User: What surface of the target does this 65-residue minibinder cover? The target is a Tat pathway signal sequence domain protein from Pleomorphomonadaceae.

Target sequence: MNLQRLTPLLHAVPAALLLSASPSLAQSSSAPQPSPAGSFSLELNRLDGIDGGCRVTLVEKNATGASFSALKLDLVVFDGEGIVAKRVGVDAGPLKAGRTVVKTFDLKDLACDSVGRVLINDVLSCEADGFAADTCLDAVEPRSRAAATFDK

Starting binder: QFVSPTQSIDLNFLFDEAFARFEANGGEVDLREVAREFMGPSESFEAVLAAFEAEFAKRARERFQ

This is the structural model for those sequences.
């Protein structure tokens, strides 16, 4: 009776093996890829209540090395409960390489204190030398200084 | 369904002027005055000014650290 099969337990190591089953293989295409040279930073800087809506301030910094002649985004706004409160397209461009721009957008029929999250759902338009249309979302890096989160 | 910006301000022009004044005046600058000179009257003025002030403070720390 071979009860002392310590080797099999150590062989379970090669479960290592199962390294091969590295789930990472399946997942790597969904992982963020490094942007060429840099990113197009979009900071949700402020949400200010206005009559009839919410004023959104974005600070945009183009560190990609390419000038964007167009960048239009499909945004989804969720409330604090995670329910869609608004969906809106915004014109984030144009923005030349190396520049920092502040843009304000007035979103009607939206209470600022209800905004829990802003999602970049899609890129509606993107025109920049050296970018394929399908890589623009990878270059865009949302972040927030406001109470709401901003992500893609 | 689509919203254009109510205001769009290139902060690089404001930074150039603000740092010129900051250095000329021994580390003092009135950022509200700089923003007012580059911007017209706007309901967005205070929001843009707040963003400009935050970015200036960040850049000043990087330049003088």
């Amino acid at each position: 009776m071979n009860l002392q099969r310590l080797t099999p337990l150590l062989h379970a190591v090669p479960a290592a093996l199962l390294l091969s089953a590295s789930p990472s293989l399946a997942q790597s295409s969904s992982a963020p890829q490094p942007s060429p040279a840099g990113s197009f930073s979009l900071e949700l800087n402020r949400l200010d209540g206005i009559d009839g809506g919410c004023r959104v301030t974005l600070v945009e910094k183009n560190a990609t090395g390419a000038s964007f002649s167009a960048l239009k985004l499909d945004l989804v706004v969720f409330d604090g409960e995670g329910i869609v409160a608004k969906r809106v397209g915004v014109d984030a461009g144009p923005l030349k390489a190396g520049r920092t721009v502040v843009k304000t957008f007035d979103l009607k029929d939206l209470a600022c204190d209800s905004v829990g999250r802003v999602l970049i759902n899609d890129v509606l338009s993107c025109e920049a030398d050296g970018f394929a249309a399908d890589t623009c979302l990878d270059a865009v890096e949302p972040r927030s200084r406001a109470a709401a989160t901003f992500d893609k | 369904q689509f919203v254009s910006p109510t205001q769009s301000i290139d902060l690089n022009f404001l930074f150039d002027e603000a740092f010129a004044r900051f250095e000329a005046n021994g580390g003092e600058v009135d950022l509200r005055e700089v923003a007012r000179e580059f911007m017209g009257p706007s309901e967005s003025f205070e929001a843009v000014l707040a963003a400009f002030e935050a970015e200036f403070a960040k850049r000043a720390r990087e330049r003088f650290q």

Advisor: It covers a patch of beta strands rich in arginine and lysine. The binder's first residues lie along target V88 to D91, its strand pairs with the backbone of target T100 to T104, and a loop and its third helix reach over target R55 and V102. All structures and effects on binding here are computed, not measured. Each variant is compared with the template, the best design so far.

User: Should I prioritize A51R+E55I when choosing which binders to make?

Advisor: No, predicted binding falls sharply. In the third helix, binder A51 rests on target V102, while E55 sits near the like-charged target E43. The variant has no reliable bound pose. Arginine may be too bulky here, but the two mutations cannot be judged separately.

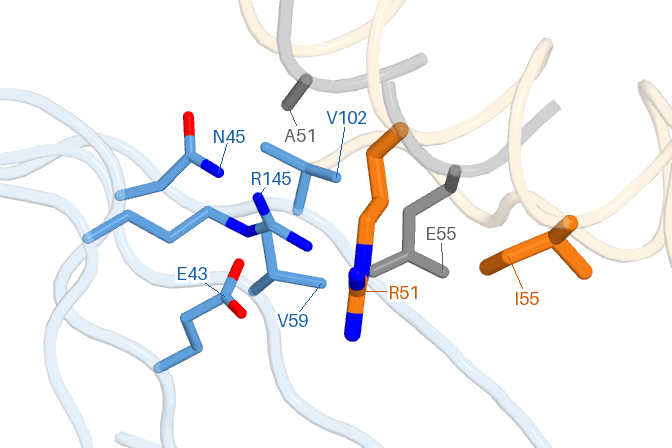
A51R+E55I near target E43, V59 and V102, with old side chains gray, new ones orange and target residues blue. In every panel, a dashed line is a polar contact in that particular model; the text counts only contacts that most of the models share.

User: How does A47P look for binding?

Advisor: Poor on this template; modelled binding deteriorates greatly. Binder A47, in the third helix, grazes target R46, D48 and T57. Proline settles against target R46, but binder E43 loses its salt bridge to target R55, and binder V48 replaces A51 against target V102. That rearrangement may cost more than the new contact provides.

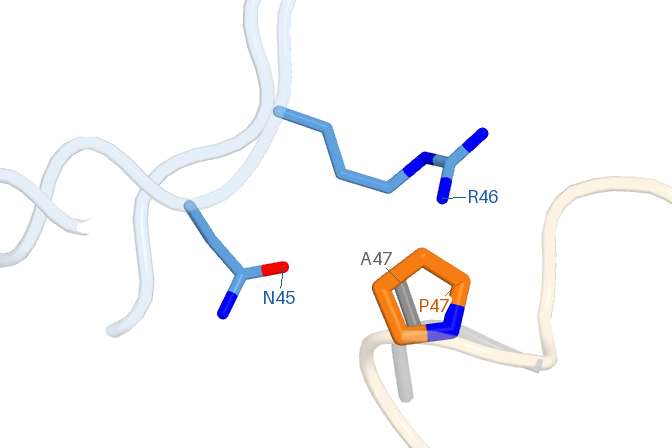
A47P beside target N45 and R46, with the old binder laid onto the new pose.

User: Does the Q7E variant lose affinity for the target?

Advisor: No, it gains predicted affinity and becomes the template. Both residues hydrogen-bond to target T104 through the backbone of the binder's strand. With no new contact, the gain may reflect a negative charge suiting this positive surface.

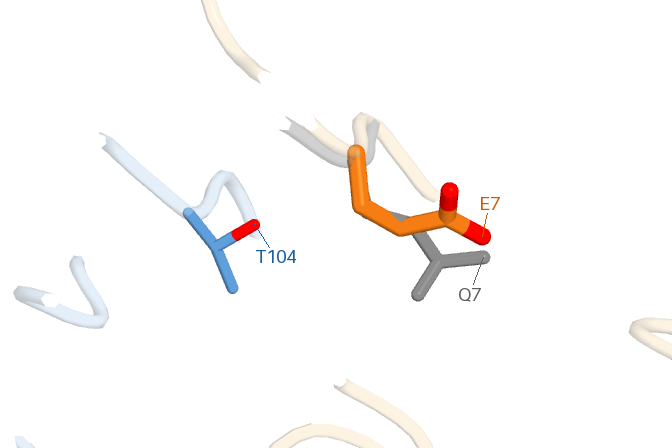
Q7E beside target T104, with the old binder laid onto the new pose.

User: Should I prioritize E7K?

Advisor: No, expected binding drops steeply. Lysine keeps the backbone bonds and adds packing against target T104, while binder S44 loses its own packing there. A positive side chain is plausibly repelled by this basic patch.

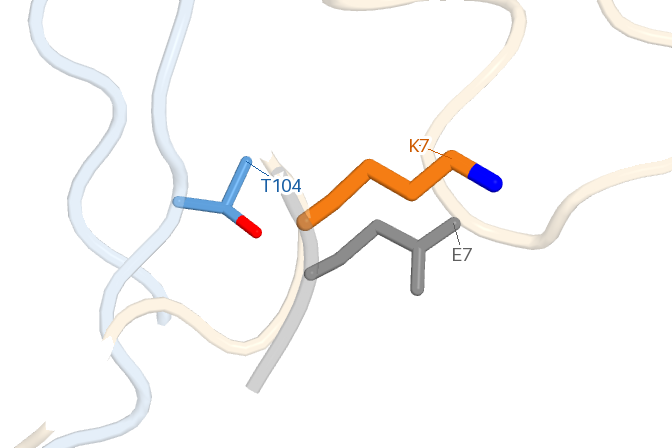
E7K next to target T104.

User: How does A51M look?

Advisor: Poor; predicted binding is far weaker. Binder A51 only brushes target N45, V59 and V102 in this template, and methionine presses against the last two. Binder A47 gains contact with target R46, but the binder's loop loses E43's backbone bond to target R55 and S44's hold on target T104. The extra bulk may lever the loop away.

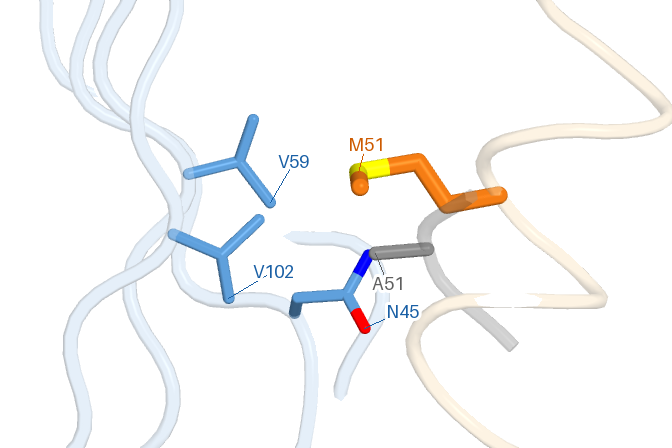
A51M among target N45, V59 and V102.

User: Does R59T lose affinity?

Advisor: No, computed affinity is preserved, and the template keeps R59. This third-helix arginine hydrogen-bonds to target T100, whereas threonine makes no lasting contact. Other changes may compensate: binder S44 bonds to target R55 and binder E55 meets target V59, although binder K58 nears the like-charged target R143.

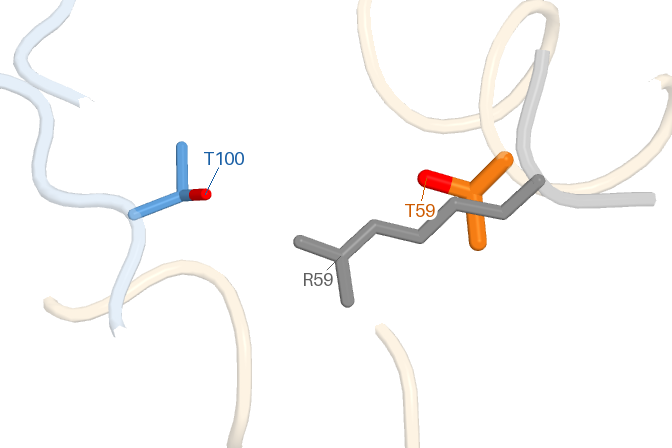
R59T near target T100.

User: Is I9V+F64Y worth prioritizing?

Advisor: Yes, predicted binding rises, and both mutations enter the template. Binder position 9 keeps its backbone pairing with target V102, and position 64, in the third helix, has no stable target contact either way. The contacts don't explain the gain or show which mutation supplies it.

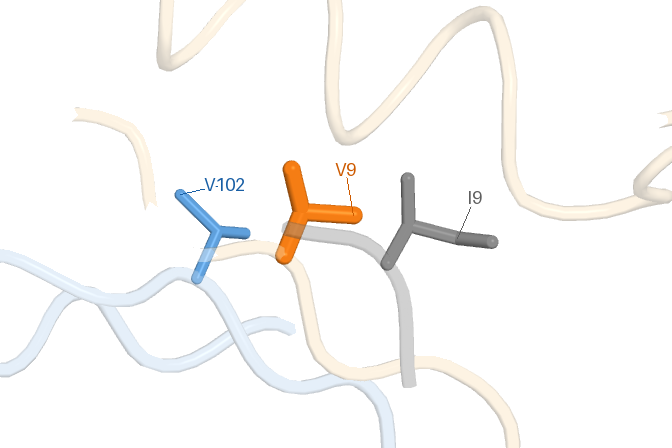
I9V beside target V102.

User: How does S8N look for binding?

Advisor: Poor; modelled binding declines. Serine and asparagine both lie against target K103, so the contacts offer no explanation. Asparagine's lower preference for strands may contribute.

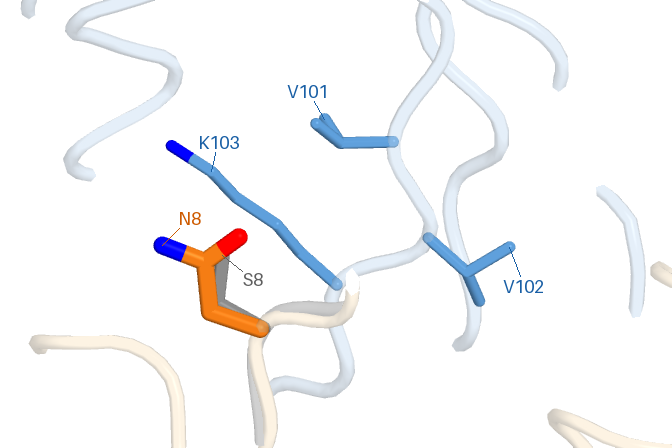
S8N alongside target V101, V102 and K103.

User: Does A47P lose affinity on the current template?

Advisor: No, here it gains predicted affinity and is carried forward. Alanine only skims target R46, D48 and T57, while proline nestles against R46 and T57 with no losses elsewhere. The template now carries Q7E+I9V+F64Y, which may let the rigid ring fit without disturbing its neighbours. A mutation's effect can depend on the sequence around it.

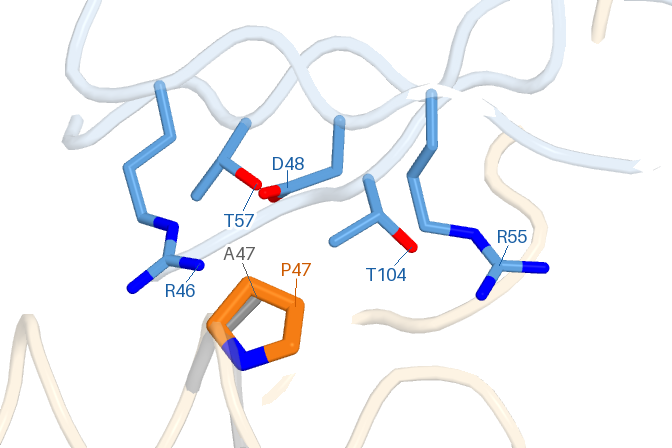
A47P among target R46, D48 and T57.

User: Should I prioritize T6S?

Advisor: There is no particular reason to; expected binding is unchanged, so T6 stays. Both strand residues pair with the backbone of target T104 and hydrogen-bond to target D106. Serine gives up packing against D106 and adds hydrogen bonds to T104, apparently an even trade.

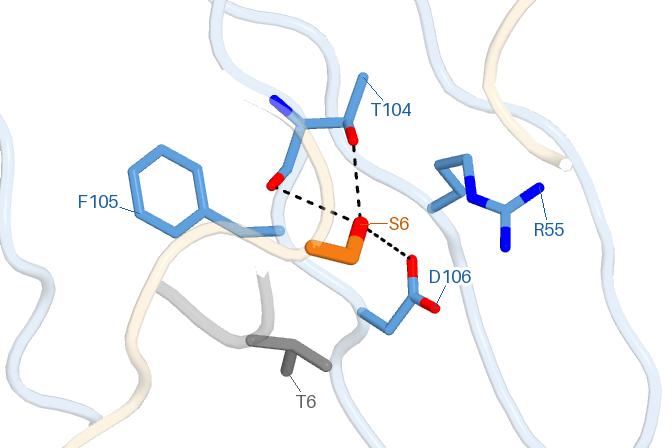
T6S near target T104, F105 and D106.

User: What is the outlook for D10R?

Advisor: Poor, with a large fall in predicted binding. Binder D10, in the strand, forms a salt bridge with target R99 and leans on target V101. With arginine, no dependable complex emerges, probably because attraction to R99 turns into repulsion.

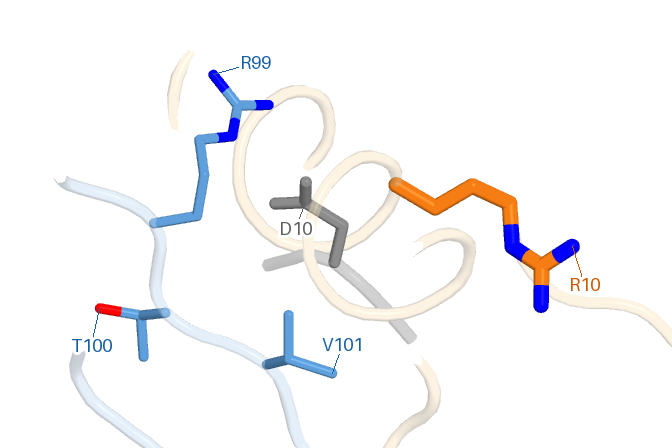
D10R near target R99 and V101, with the variant laid onto the template's pose.

User: Does D10L lose affinity?

Advisor: Yes, much of the predicted affinity is lost, and the binder's placement is again uncertain. Leucine could in principle pack against target V101 but cannot form the salt bridge to target R99. Since a neutral replacement also fares badly, the negative charge itself seems important.

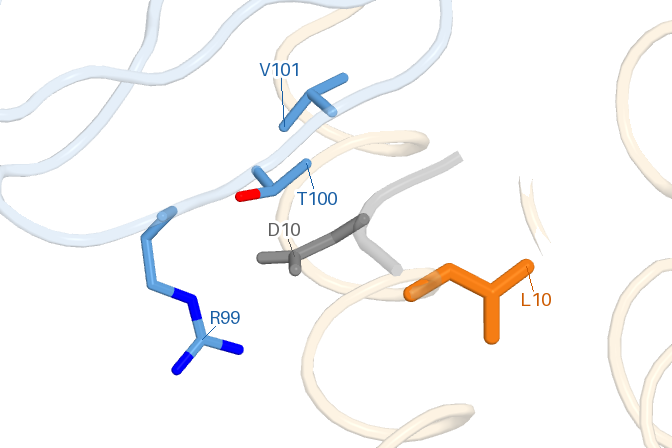
D10L near target R99 and V101, overlaid on the template's pose.

User: Does Q1E deserve priority?

Advisor: Not especially; computed binding is about the same, and Q1 stays. Glutamate keeps the backbone bond to target G89, adding a salt bridge to target K86 and packing against target V88. Such contacts may be worth little at a mobile chain end.

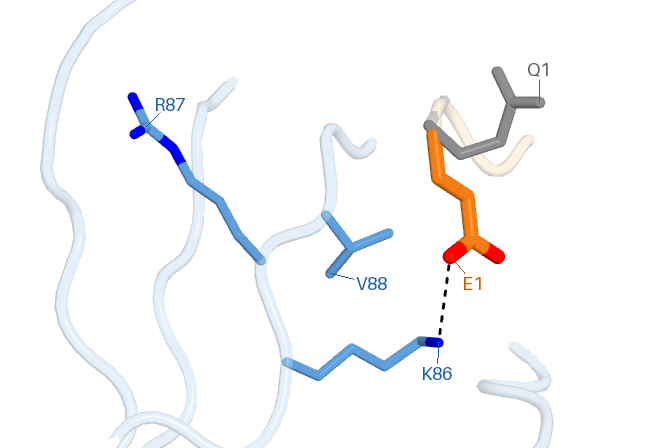
Q1E beside target K86, R87 and V88.

User: How does A54L look?

Advisor: Unremarkable, with predicted binding unchanged, so the template stands. Binder A54, in the third helix, hardly reaches R145 in a target loop. Leucine lies against it, but this contact may be too peripheral to matter.

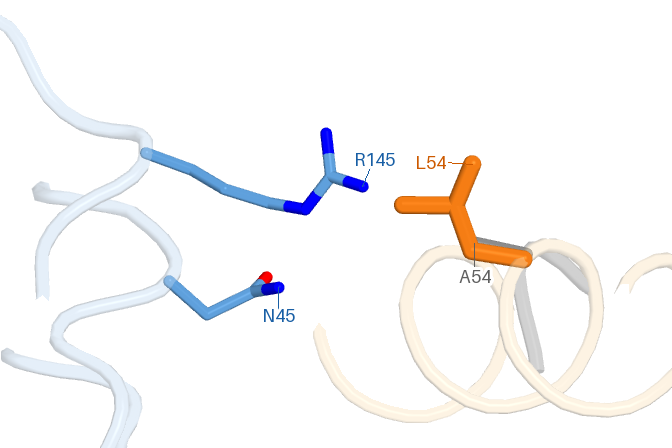
A54L near target N45 and R145.

User: Does the V9M variant lose affinity?

Advisor: No, modelled affinity holds level, and V9 remains. Both residues pair with target V102 through the backbone, which may be why the longer side chain makes little difference.

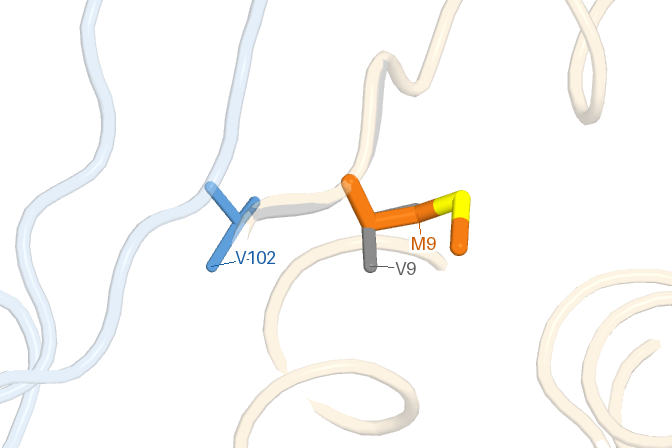
V9M next to target V102.

User: Should I prioritize L11A+S44F?

Advisor: No, predicted binding falls a long way, with no convincing pose. Binder L11, in the first helix, bonds to the backbone of target T100 and packs against T100 and V102. In the loop, binder S44 touches and hydrogen-bonds to target T104. Alanine removes hydrophobic bulk, and phenylalanine swaps a small hydroxyl for a large ring; either or both could be responsible.

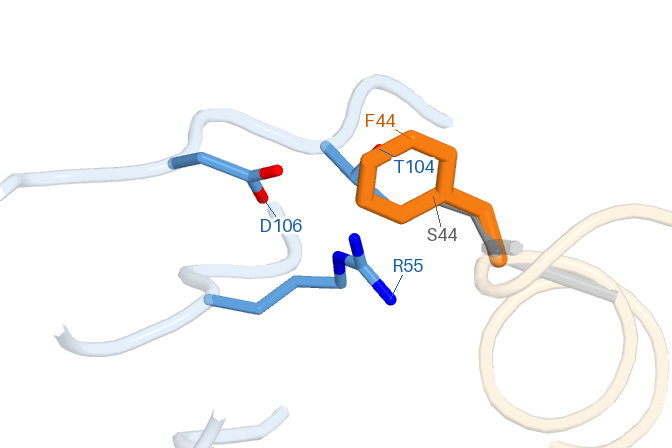
S44F near target R55, T104 and D106, with the variant laid onto the template's pose.

User: How does Q1S look for binding?

Advisor: Unremarkable; expected binding is unchanged, as is the template. Serine makes the same backbone bond to target G89 as glutamine, suggesting again that the binder's first side chain matters little.

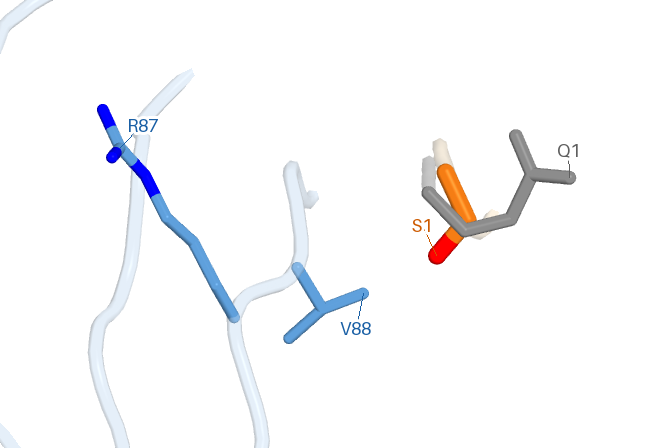
Q1S beside target R87 and V88, with the old binder laid onto the new pose.

User: Does E7L+V9S lose affinity?

Advisor: Yes, the predicted loss is large. Binder E7 and V9 pair with the backbone of target T104 and V102, respectively, but the variant finds no trustworthy position on the target. Losing a negative charge, a strand-favoring valine or both may undermine that pairing.

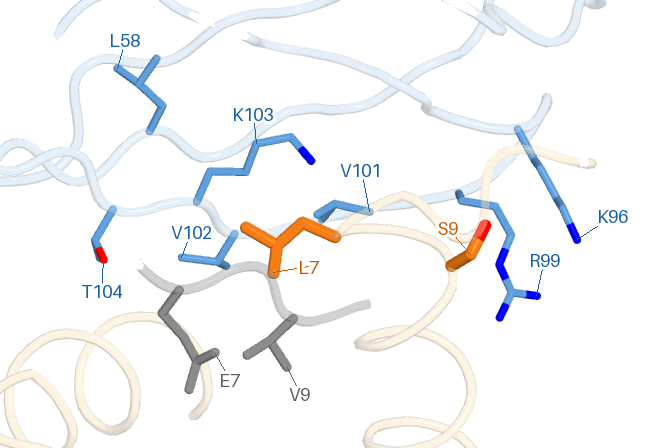
E7L+V9S near target V102, K103 and T104, overlaid on the template's pose.

User: Should I prioritize E7D+E46V?

Advisor: No, computed binding falls. Aspartate keeps the charge and the backbone bonds to target T104. Binder position 46, in the third helix, only grazes target R46 before and after, but binder P47 loses its packing against that arginine. This loss may contribute, though neither mutation can be singled out.

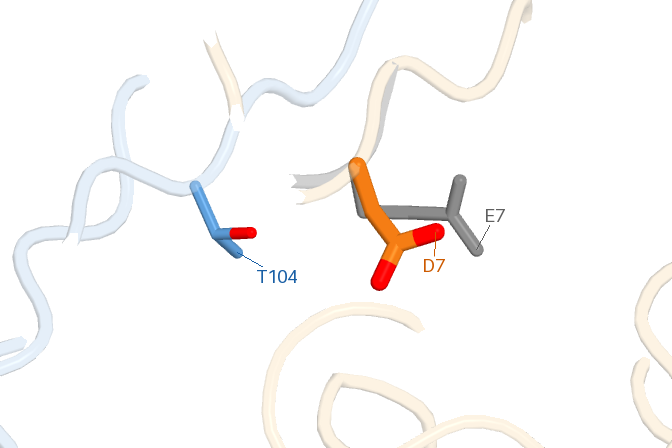
E7D beside target T104.

User: Which design is best overall?

Advisor: The one carrying Q7E+I9V+A47P+F64Y. It is predicted to bind far better than the start, with a confidently modelled interface.

Final binder: QFVSPTESVDLNFLFDEAFARFEANGGEVDLREVAREFMGPSESFEPVLAAFEAEFAKRARERYQ

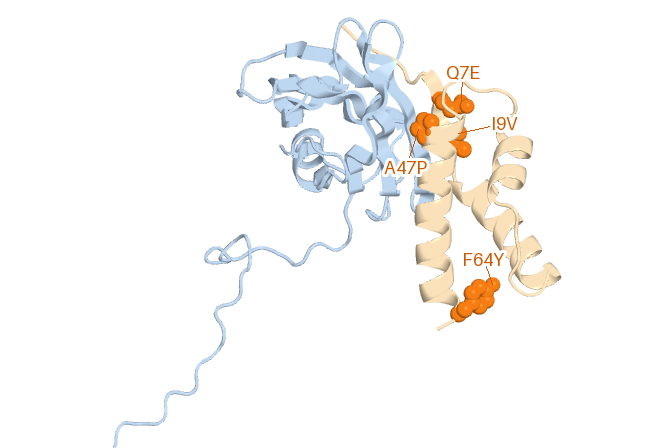
The final complex, with the target pale blue, the binder pale orange and the side chains of Q7E+I9V+A47P+F64Y as orange spheres.

User: What does this target want from a binder?

Advisor: The predictions favor a binder whose residues 6 to 11 pair with the backbone of target T100 to T104. Hydrophobic side chains flank the strand: binder F2, V3 and P5 cover the area around target V88, V90 and F105, and binder L11 rests on target V102, although none of these is varied alone. Acidic residues are favored at binder position 10, opposite target R99, and at position 7, preferably glutamate. Position 8 prefers serine to asparagine, and position 9 accepts valine or methionine.

Beyond the strand, the favored arrangement keeps binder E43 on target R55 and binder S44 on target T104, with a small residue at binder position 51. Proline at binder position 47 packs against target R46 and T57, but helps only on the template carrying the other retained mutations.

The predictions argue against positive charge at binder positions 7 and 10, losing the acid at 10, and bulk at 51. Extra contacts from binder positions 1 and 54 bring no expected gain in binding.